# Redesigning a nanobody against a peptidylprolyl isomerase

The target is peptidylprolyl isomerase from Acaulospora morrowiae, possibly a single domain of it.

Target sequence: MVLKSKMIEFSKTVCIETIKPGDGKTYPKKGDTVKINYVGKFQDGRIFASTQAGYAFECKIGVGQVIKGWDEGVMKLSLGEQARLTIPPEDAYGSHGFGSVIGPDSTLIFDIELLGIS

Starting nanobody, numbered sequentially like the target: QVQLVESGGGVVQAGGSLRLSCAASGSGVIILEMAWYRQAPGNVRRLVAAINTDNGRTNYEDSVRGRFTISRDNAENTVSLQMNSLKPEDTAIYYCNVKVIELLMTEAYNSWGQGTQVTVSS

Predicted structure:
């Protein structure tokens, strides 16, 4: 019984839908800095966050600096790719959420453009 | 990301007063603590005063206790430092500091203003 529950948990993962292909060659490696435009939405379409025009988000990828769903999903995008990441709560904020912005057990959708890798 | 805008520095005679202000802005952030630090020439940057945003608890460096008051405006995410009975020893660059956790990020970090000069002449 307990093993079955843990296997279900481990089988959940980030879903990636390519909207516009990238170069198909240049992928972030663990520890790279990525430059990203994004729009974050709930499943009902309400936007909870987005980058502003001209002000991309930057982070180190694959090293736990950002939520797990980004670490897993963004490393699978090539430079210039536009993709939708659907991130289960286990790879985002789980049962605790984030302040008043993200409620418990929220699935998050990110429309992402990978602008740069360095 | 969080942006900090500092104001209120300047030149004042000993015994005078100044009020520093720092506005923190940014979407998708939780601010945990706001503080003022200062750095005199040739010295390390050190804490002057801090305020916890959850419970309002304050902490002061001993040399400023009773003369300086840190306060916070929750509605505008603005921290102020009222500096009374200023002494030449208070001459320093004063830095706003906030401890924040941002949406997407897993750990809190400190963000710093660019600093504002306070000069107390005798």

Every structure here, and every verdict on whether binding rises, falls or holds, is computed rather than measured.

## Swapping in L28, V30, P102 and G105

Problem: Is the target held more firmly when the binder takes G to L at position 28, I to V at 30, E to P at 102 and M to G at 105?

Solution: No, far less firmly, by prediction. In the starting design, our incumbent, CDR1 residue I30 leans on target F98, which G28 and CDR3 residue E102 graze. M105 rests against target F57 and Q65. Glycine removes that side chain and proline constrains the loop, so either may hurt, but the candidate cannot be placed reliably.

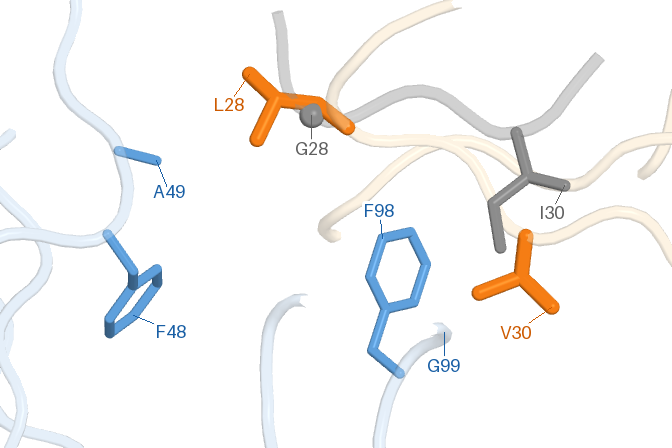
I to V at 30 and G to L at 28 with target F48, A49, F98 and G99; old side chains are gray, new ones orange and target residues blue. The close-ups each come from a single predicted structure, whose polar contacts are dashed; a bond that most other predictions lack is treated as absent in the text.

## Swapping in R101 and P107

Problem: Is binding enhanced by I to R at position 101 and E to P at 107?

Solution: No, predicted binding is diminished, and its geometry is uncertain. In CDR3, the incumbent's I101 meets target F98, while E107 has no lasting partner. Proline might distort the loop, though the swaps cannot be separated.

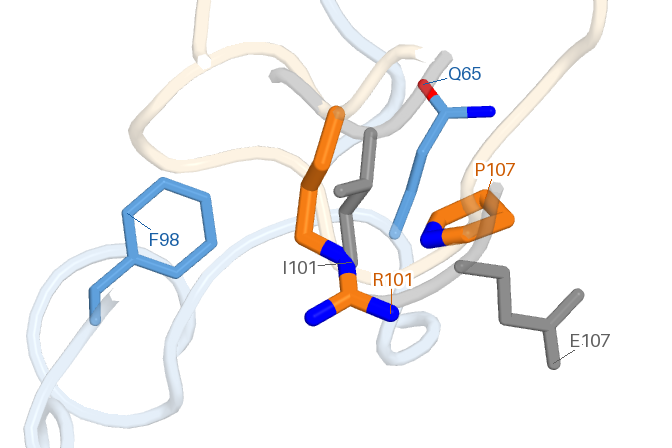
I to R at 101 and E to P at 107 with target Q65 and F98.

## Swapping in L30, A101, M104 and S106

Problem: What happens to affinity with I to L at position 30, I to A at 101, L to M at 104 and T to S at 106?

Solution: Predicted affinity falls, and no dependable complex emerges. The incumbent's L104 nestles among target Y38, F57, I67, W70 and F110, its backbone hydrogen-bonding to I67 and Y93. T106 hydrogen-bonds to the backbone of target G64 and Q65 and touches V66. Flexible methionine and smaller serine may fit these sites less snugly.

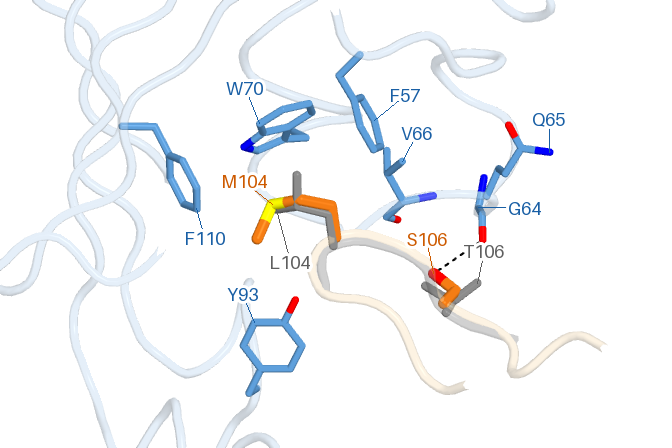
L to M at 104 and T to S at 106 with target F57, Q65, V66 and W70.

## Swapping in I28, L101, V104 and W106

Problem: Do G to I at position 28, I to L at 101, L to V at 104 and T to W at 106 do anything to binding?

Solution: Yes, they are predicted to weaken it, leaving the pose in doubt. Valine may underfill the pocket around binder L104, and tryptophan lacks the hydroxyl that T106 can offer the target's backbone.

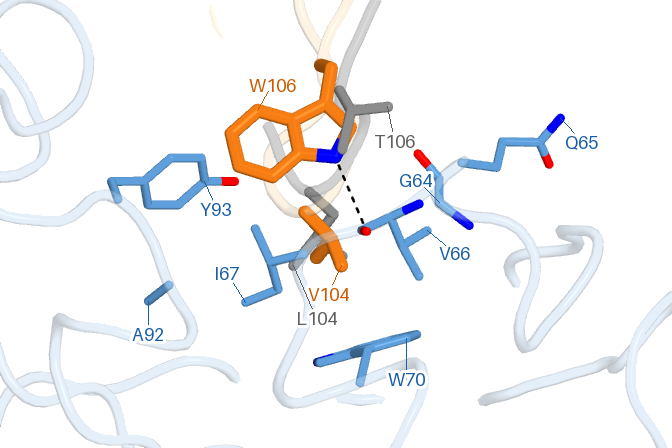
L to V at 104 and T to W at 106 with target G64, Q65, I67 and W70.

## Swapping in P28, D103, P104 and A105

Problem: Does the grip tighten with G to P at position 28, L to D at 103, L to P at 104 and M to A at 105?

Solution: No, the modelled grip is far looser, with no trustworthy placement. The incumbent's L103 lies against target F48, Y93, F98 and I102, an oily patch that probably disfavors aspartate. Proline at 104 also removes the backbone NH available for hydrogen bonding.

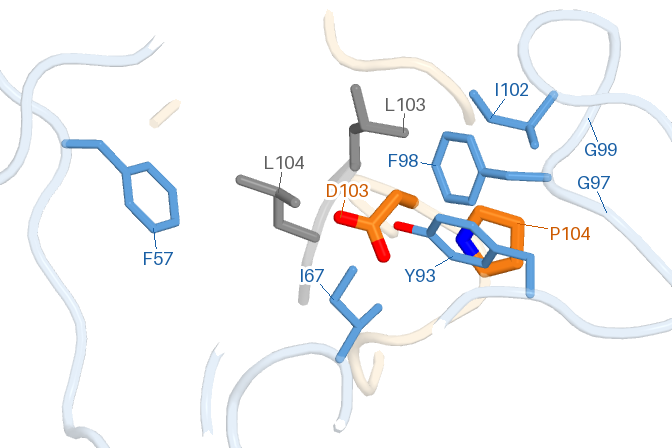
L to P at 104 and L to D at 103, laid onto the incumbent's pose, with target F57, I67, Y93 and F98.

## Swapping in I103, D104, L105 and I106

Problem: Is binding enhanced by L to I at position 103, L to D at 104, M to L at 105 and T to I at 106?

Solution: No, computed binding is greatly diminished, and the pose is unresolved. Burying aspartate's charge in the aromatic pocket that held binder L104 is probably costly, and isoleucine at 106 gives up a hydroxyl.

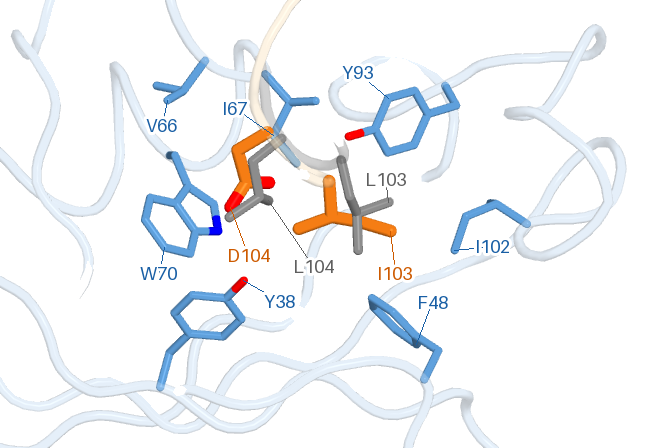
L to D at 104 and L to I at 103 with target Y38, F48, W70 and Y93.

## Swapping in F104 and L105

Problem: What happens to affinity with L to F at position 104 and M to L at 105?

Solution: Predicted affinity falls sharply, with no convincing complex. Both swaps stay hydrophobic, suggesting that shape matters too. A ring may crowd target W70 and F110, or branched leucine may sit poorly against target F57.

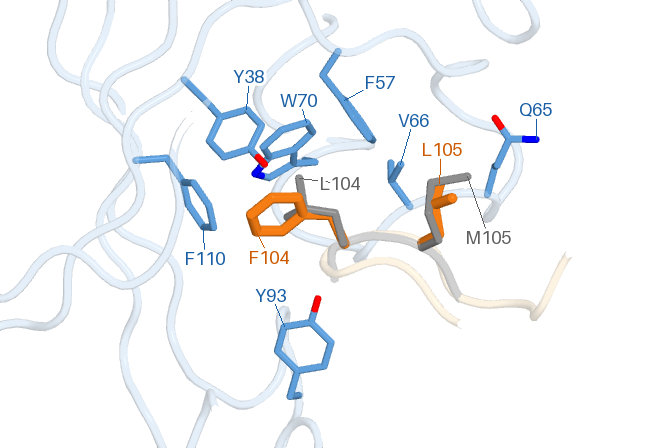
L to F at 104 and M to L at 105 with target Y38, F57, W70 and F110.

## Swapping in R101 and G105

Problem: Do I to R at position 101 and M to G at 105 affect binding?

Solution: Yes, they weaken it greatly in the prediction, and placement is unreliable. Both G105 candidates so far fare very badly, plausibly because glycine leaves target F57 and Q65 uncovered. The share due to binder R101 is unknown.

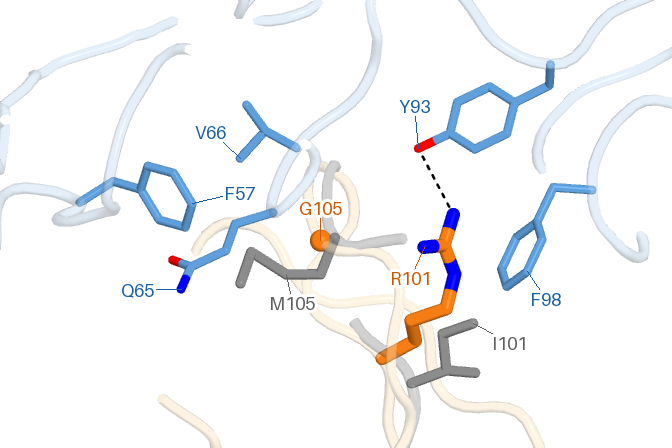
M to G at 105 and I to R at 101 with target F57, Q65 and F98.

## Swapping in M28, R102, F104 and D106

Problem: Is the target bound more firmly after G to M at position 28, E to R at 102, L to F at 104 and T to D at 106?

Solution: No, it is expected to be bound far less firmly, in no clear orientation. Binder F104 may again crowd the pocket, while aspartate at 106 would make a poor partner for the target's backbone carbonyls.

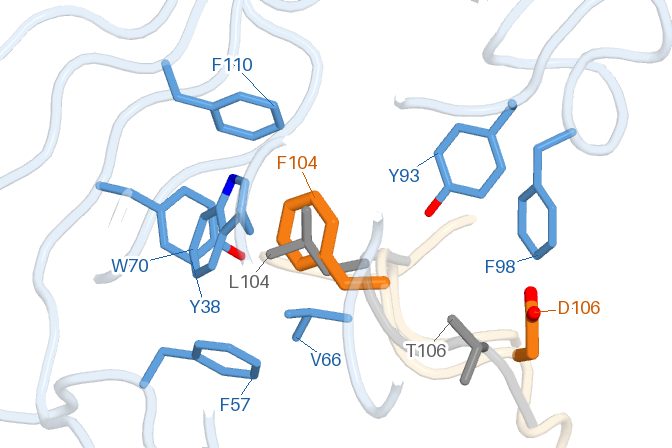
L to F at 104 and T to D at 106 with target Y38, V66, W70 and F110.

## Swapping in R102 and F105

Problem: Is binding enhanced by E to R at position 102 and M to F at 105?

Solution: Yes, predicted binding is enhanced, and this candidate becomes the incumbent. Binder F105 keeps methionine's contacts with target F57 and Q65 and adds C59 and V66. R102 still brushes target F98 but no longer F57. The ring's broader coverage is the likelier cause, although neither swap is tested alone.

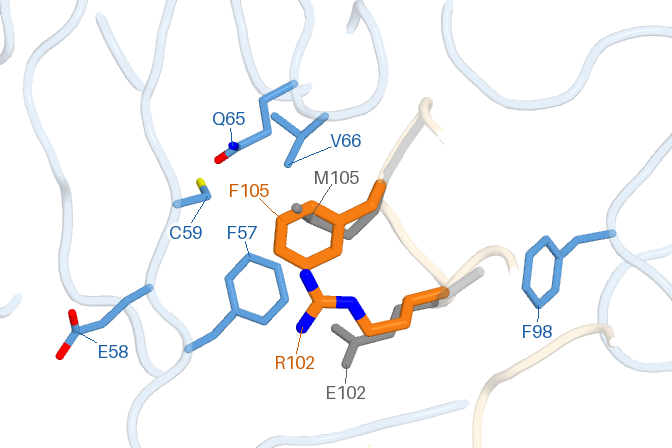
M to F at 105 and E to R at 102 with target F57, C59, Q65, V66 and F98.

## Swapping in L101, Q105 and S106

Problem: What happens to affinity with I to L at position 101, F to Q at 105 and T to S at 106?

Solution: Computed affinity drops steeply, and the pose becomes uncertain. Binder I101 only skims target F98 by now, so the likelier losses are F105's ring and T106's methyl group, from residues that both touch target Q65 and V66.

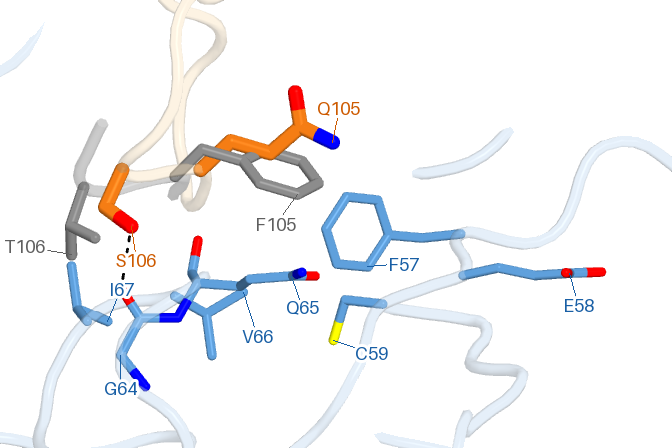
T to S at 106 and F to Q at 105 with target F57, C59, Q65 and V66.

## Swapping in L28, V53 and R101

Problem: Do G to L at position 28, T to V at 53 and I to R at 101 change binding?

Solution: Yes, they are predicted to strengthen it, and all join the incumbent. Binder L28 reaches target A49, where glycine only grazed F98. R101 settles against target F98, perhaps because arginine's long chain and flat tip suit an aromatic face. Position 53, in CDR2, stays out of steady contact. L28 and R101 both appear in earlier losers, so their companions seem to matter.

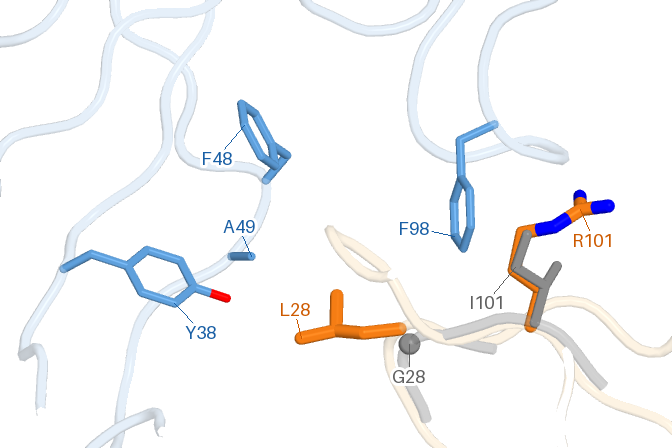
G to L at 28 and I to R at 101 with target F48, A49 and F98.

## Swapping in L30, W103, Y104 and Y105

Problem: Does the hold get firmer with I to L at position 30, L to W at 103, L to Y at 104 and F to Y at 105?

Solution: No, the predicted hold is much weaker, with no credible fit. Binder L103 and L104 already sit among the target's aromatic rings, and enlarging both may overfill the site.

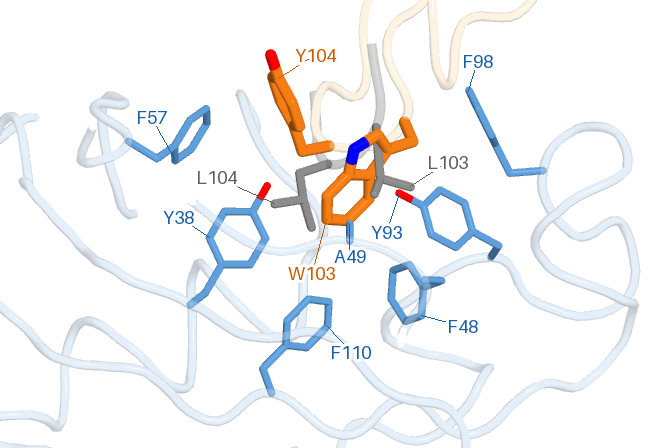
L to W at 103 and L to Y at 104 with target Y38, F48, Y93 and F110.

## Swapping in V30, R99, R107 and V109

Problem: Is binding enhanced by I to V at position 30, K to R at 99, E to R at 107 and Y to V at 109?

Solution: Yes, modelled binding is enhanced, and the incumbent takes all these swaps. Binder V30 meets target F98 as isoleucine did. The others, in CDR3, have no stable target partner before or after, so their contacts do not explain the gain.

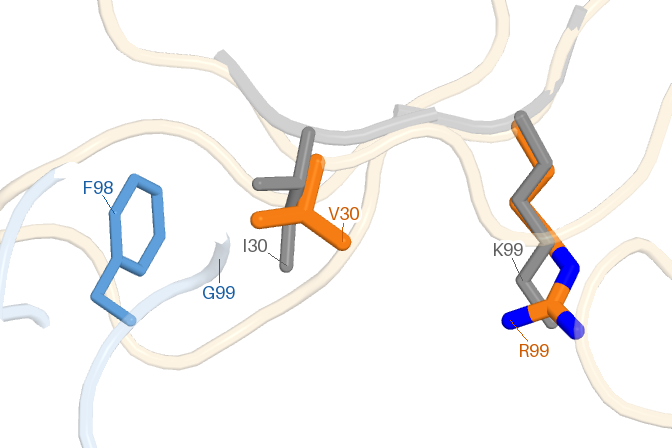
I to V at 30 and K to R at 99 with target F98 and G99.

## Swapping in G52 and P108

Problem: What happens to affinity with N to G at position 52 and A to P at 108?

Solution: Predicted affinity holds about steady, and the incumbent stays. Neither binder position, in CDR2 and CDR3 respectively, engages the target consistently with either residue.

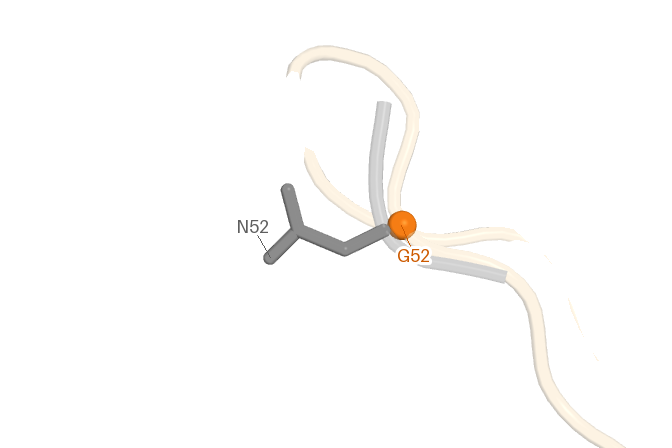
N to G at 52, with no target residue close enough to draw.

## Swapping in Y28, P30, Q104 and V106

Problem: Do L to Y at position 28, V to P at 30, L to Q at 104 and T to V at 106 alter binding?

Solution: Yes, they are expected to weaken it severely, and the pose is doubtful. The CDR1 swaps may disturb contacts with target A49, V101 and F98. Glutamine brings polarity to the oily pocket, and valine mimics threonine's shape without its hydroxyl.

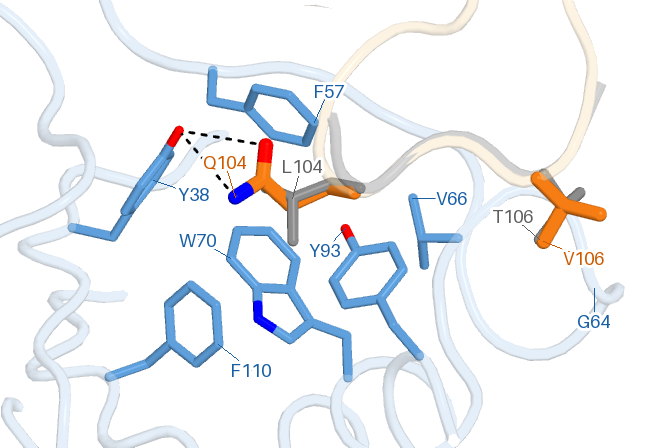
L to Q at 104 and T to V at 106 with target Y38, G64, V66 and W70.

## Swapping in H32, D55 and F100

Problem: Is the target held more firmly after L to H at position 32, N to D at 55 and V to F at 100?

Solution: No, about as firmly, by prediction, so the incumbent stays. These binder positions, spread over the CDRs, make no persistent target contact before or after.

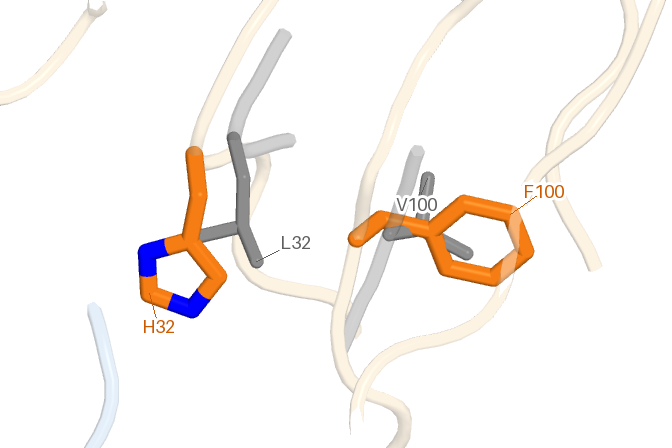
L to H at 32 and V to F at 100, with no target residue close enough to draw.

## What this target wants

The best design carries L28, V30, V53, R99, R101, R102, F105, R107 and V109. It is predicted to bind far better than the start, with moderate confidence in its interface.

Final sequence: QVQLVESGGGVVQAGGSLRLSCAASGSLVVILEMAWYRQAPGNVRRLVAAINVDNGRTNYEDSVRGRFTISRDNAENTVSLQMNSLKPEDTAIYYCNVRVRRLLFTRAVNSWGQGTQVTVSS

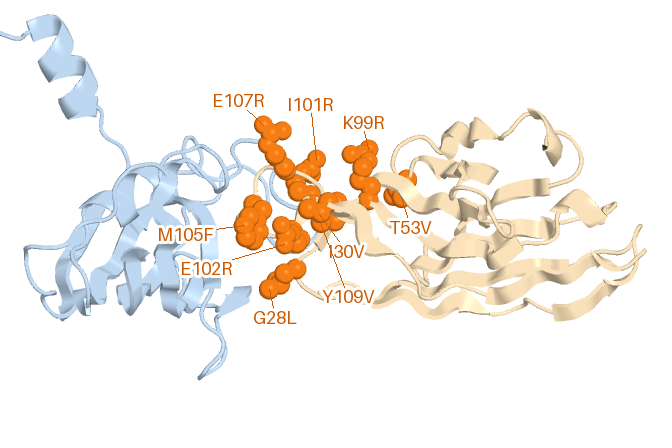
The final complex, with the target pale blue, the binder pale orange and side chains that differ from the start as orange spheres.

The predictions favor a CDR3 core of leucine at 103 against target F48, Y93 and F98, leucine at 104 in the aromatic pocket, phenylalanine at 105 across target F57, C59, Q65 and V66, and threonine at 106 for hydrogen bonds to the target's backbone. At the rim, they favor binder L28 against target A49 and V101, with binder V30 and R101 against target F98.

They disfavor charge, proline or extra bulk at binder positions 103 and 104, small or polar residues at 105, and replacing T106. Every candidate that alters 103, 104 or 106 loses, even with conservative swaps. Because swaps always come in groups, these preferences remain inferences.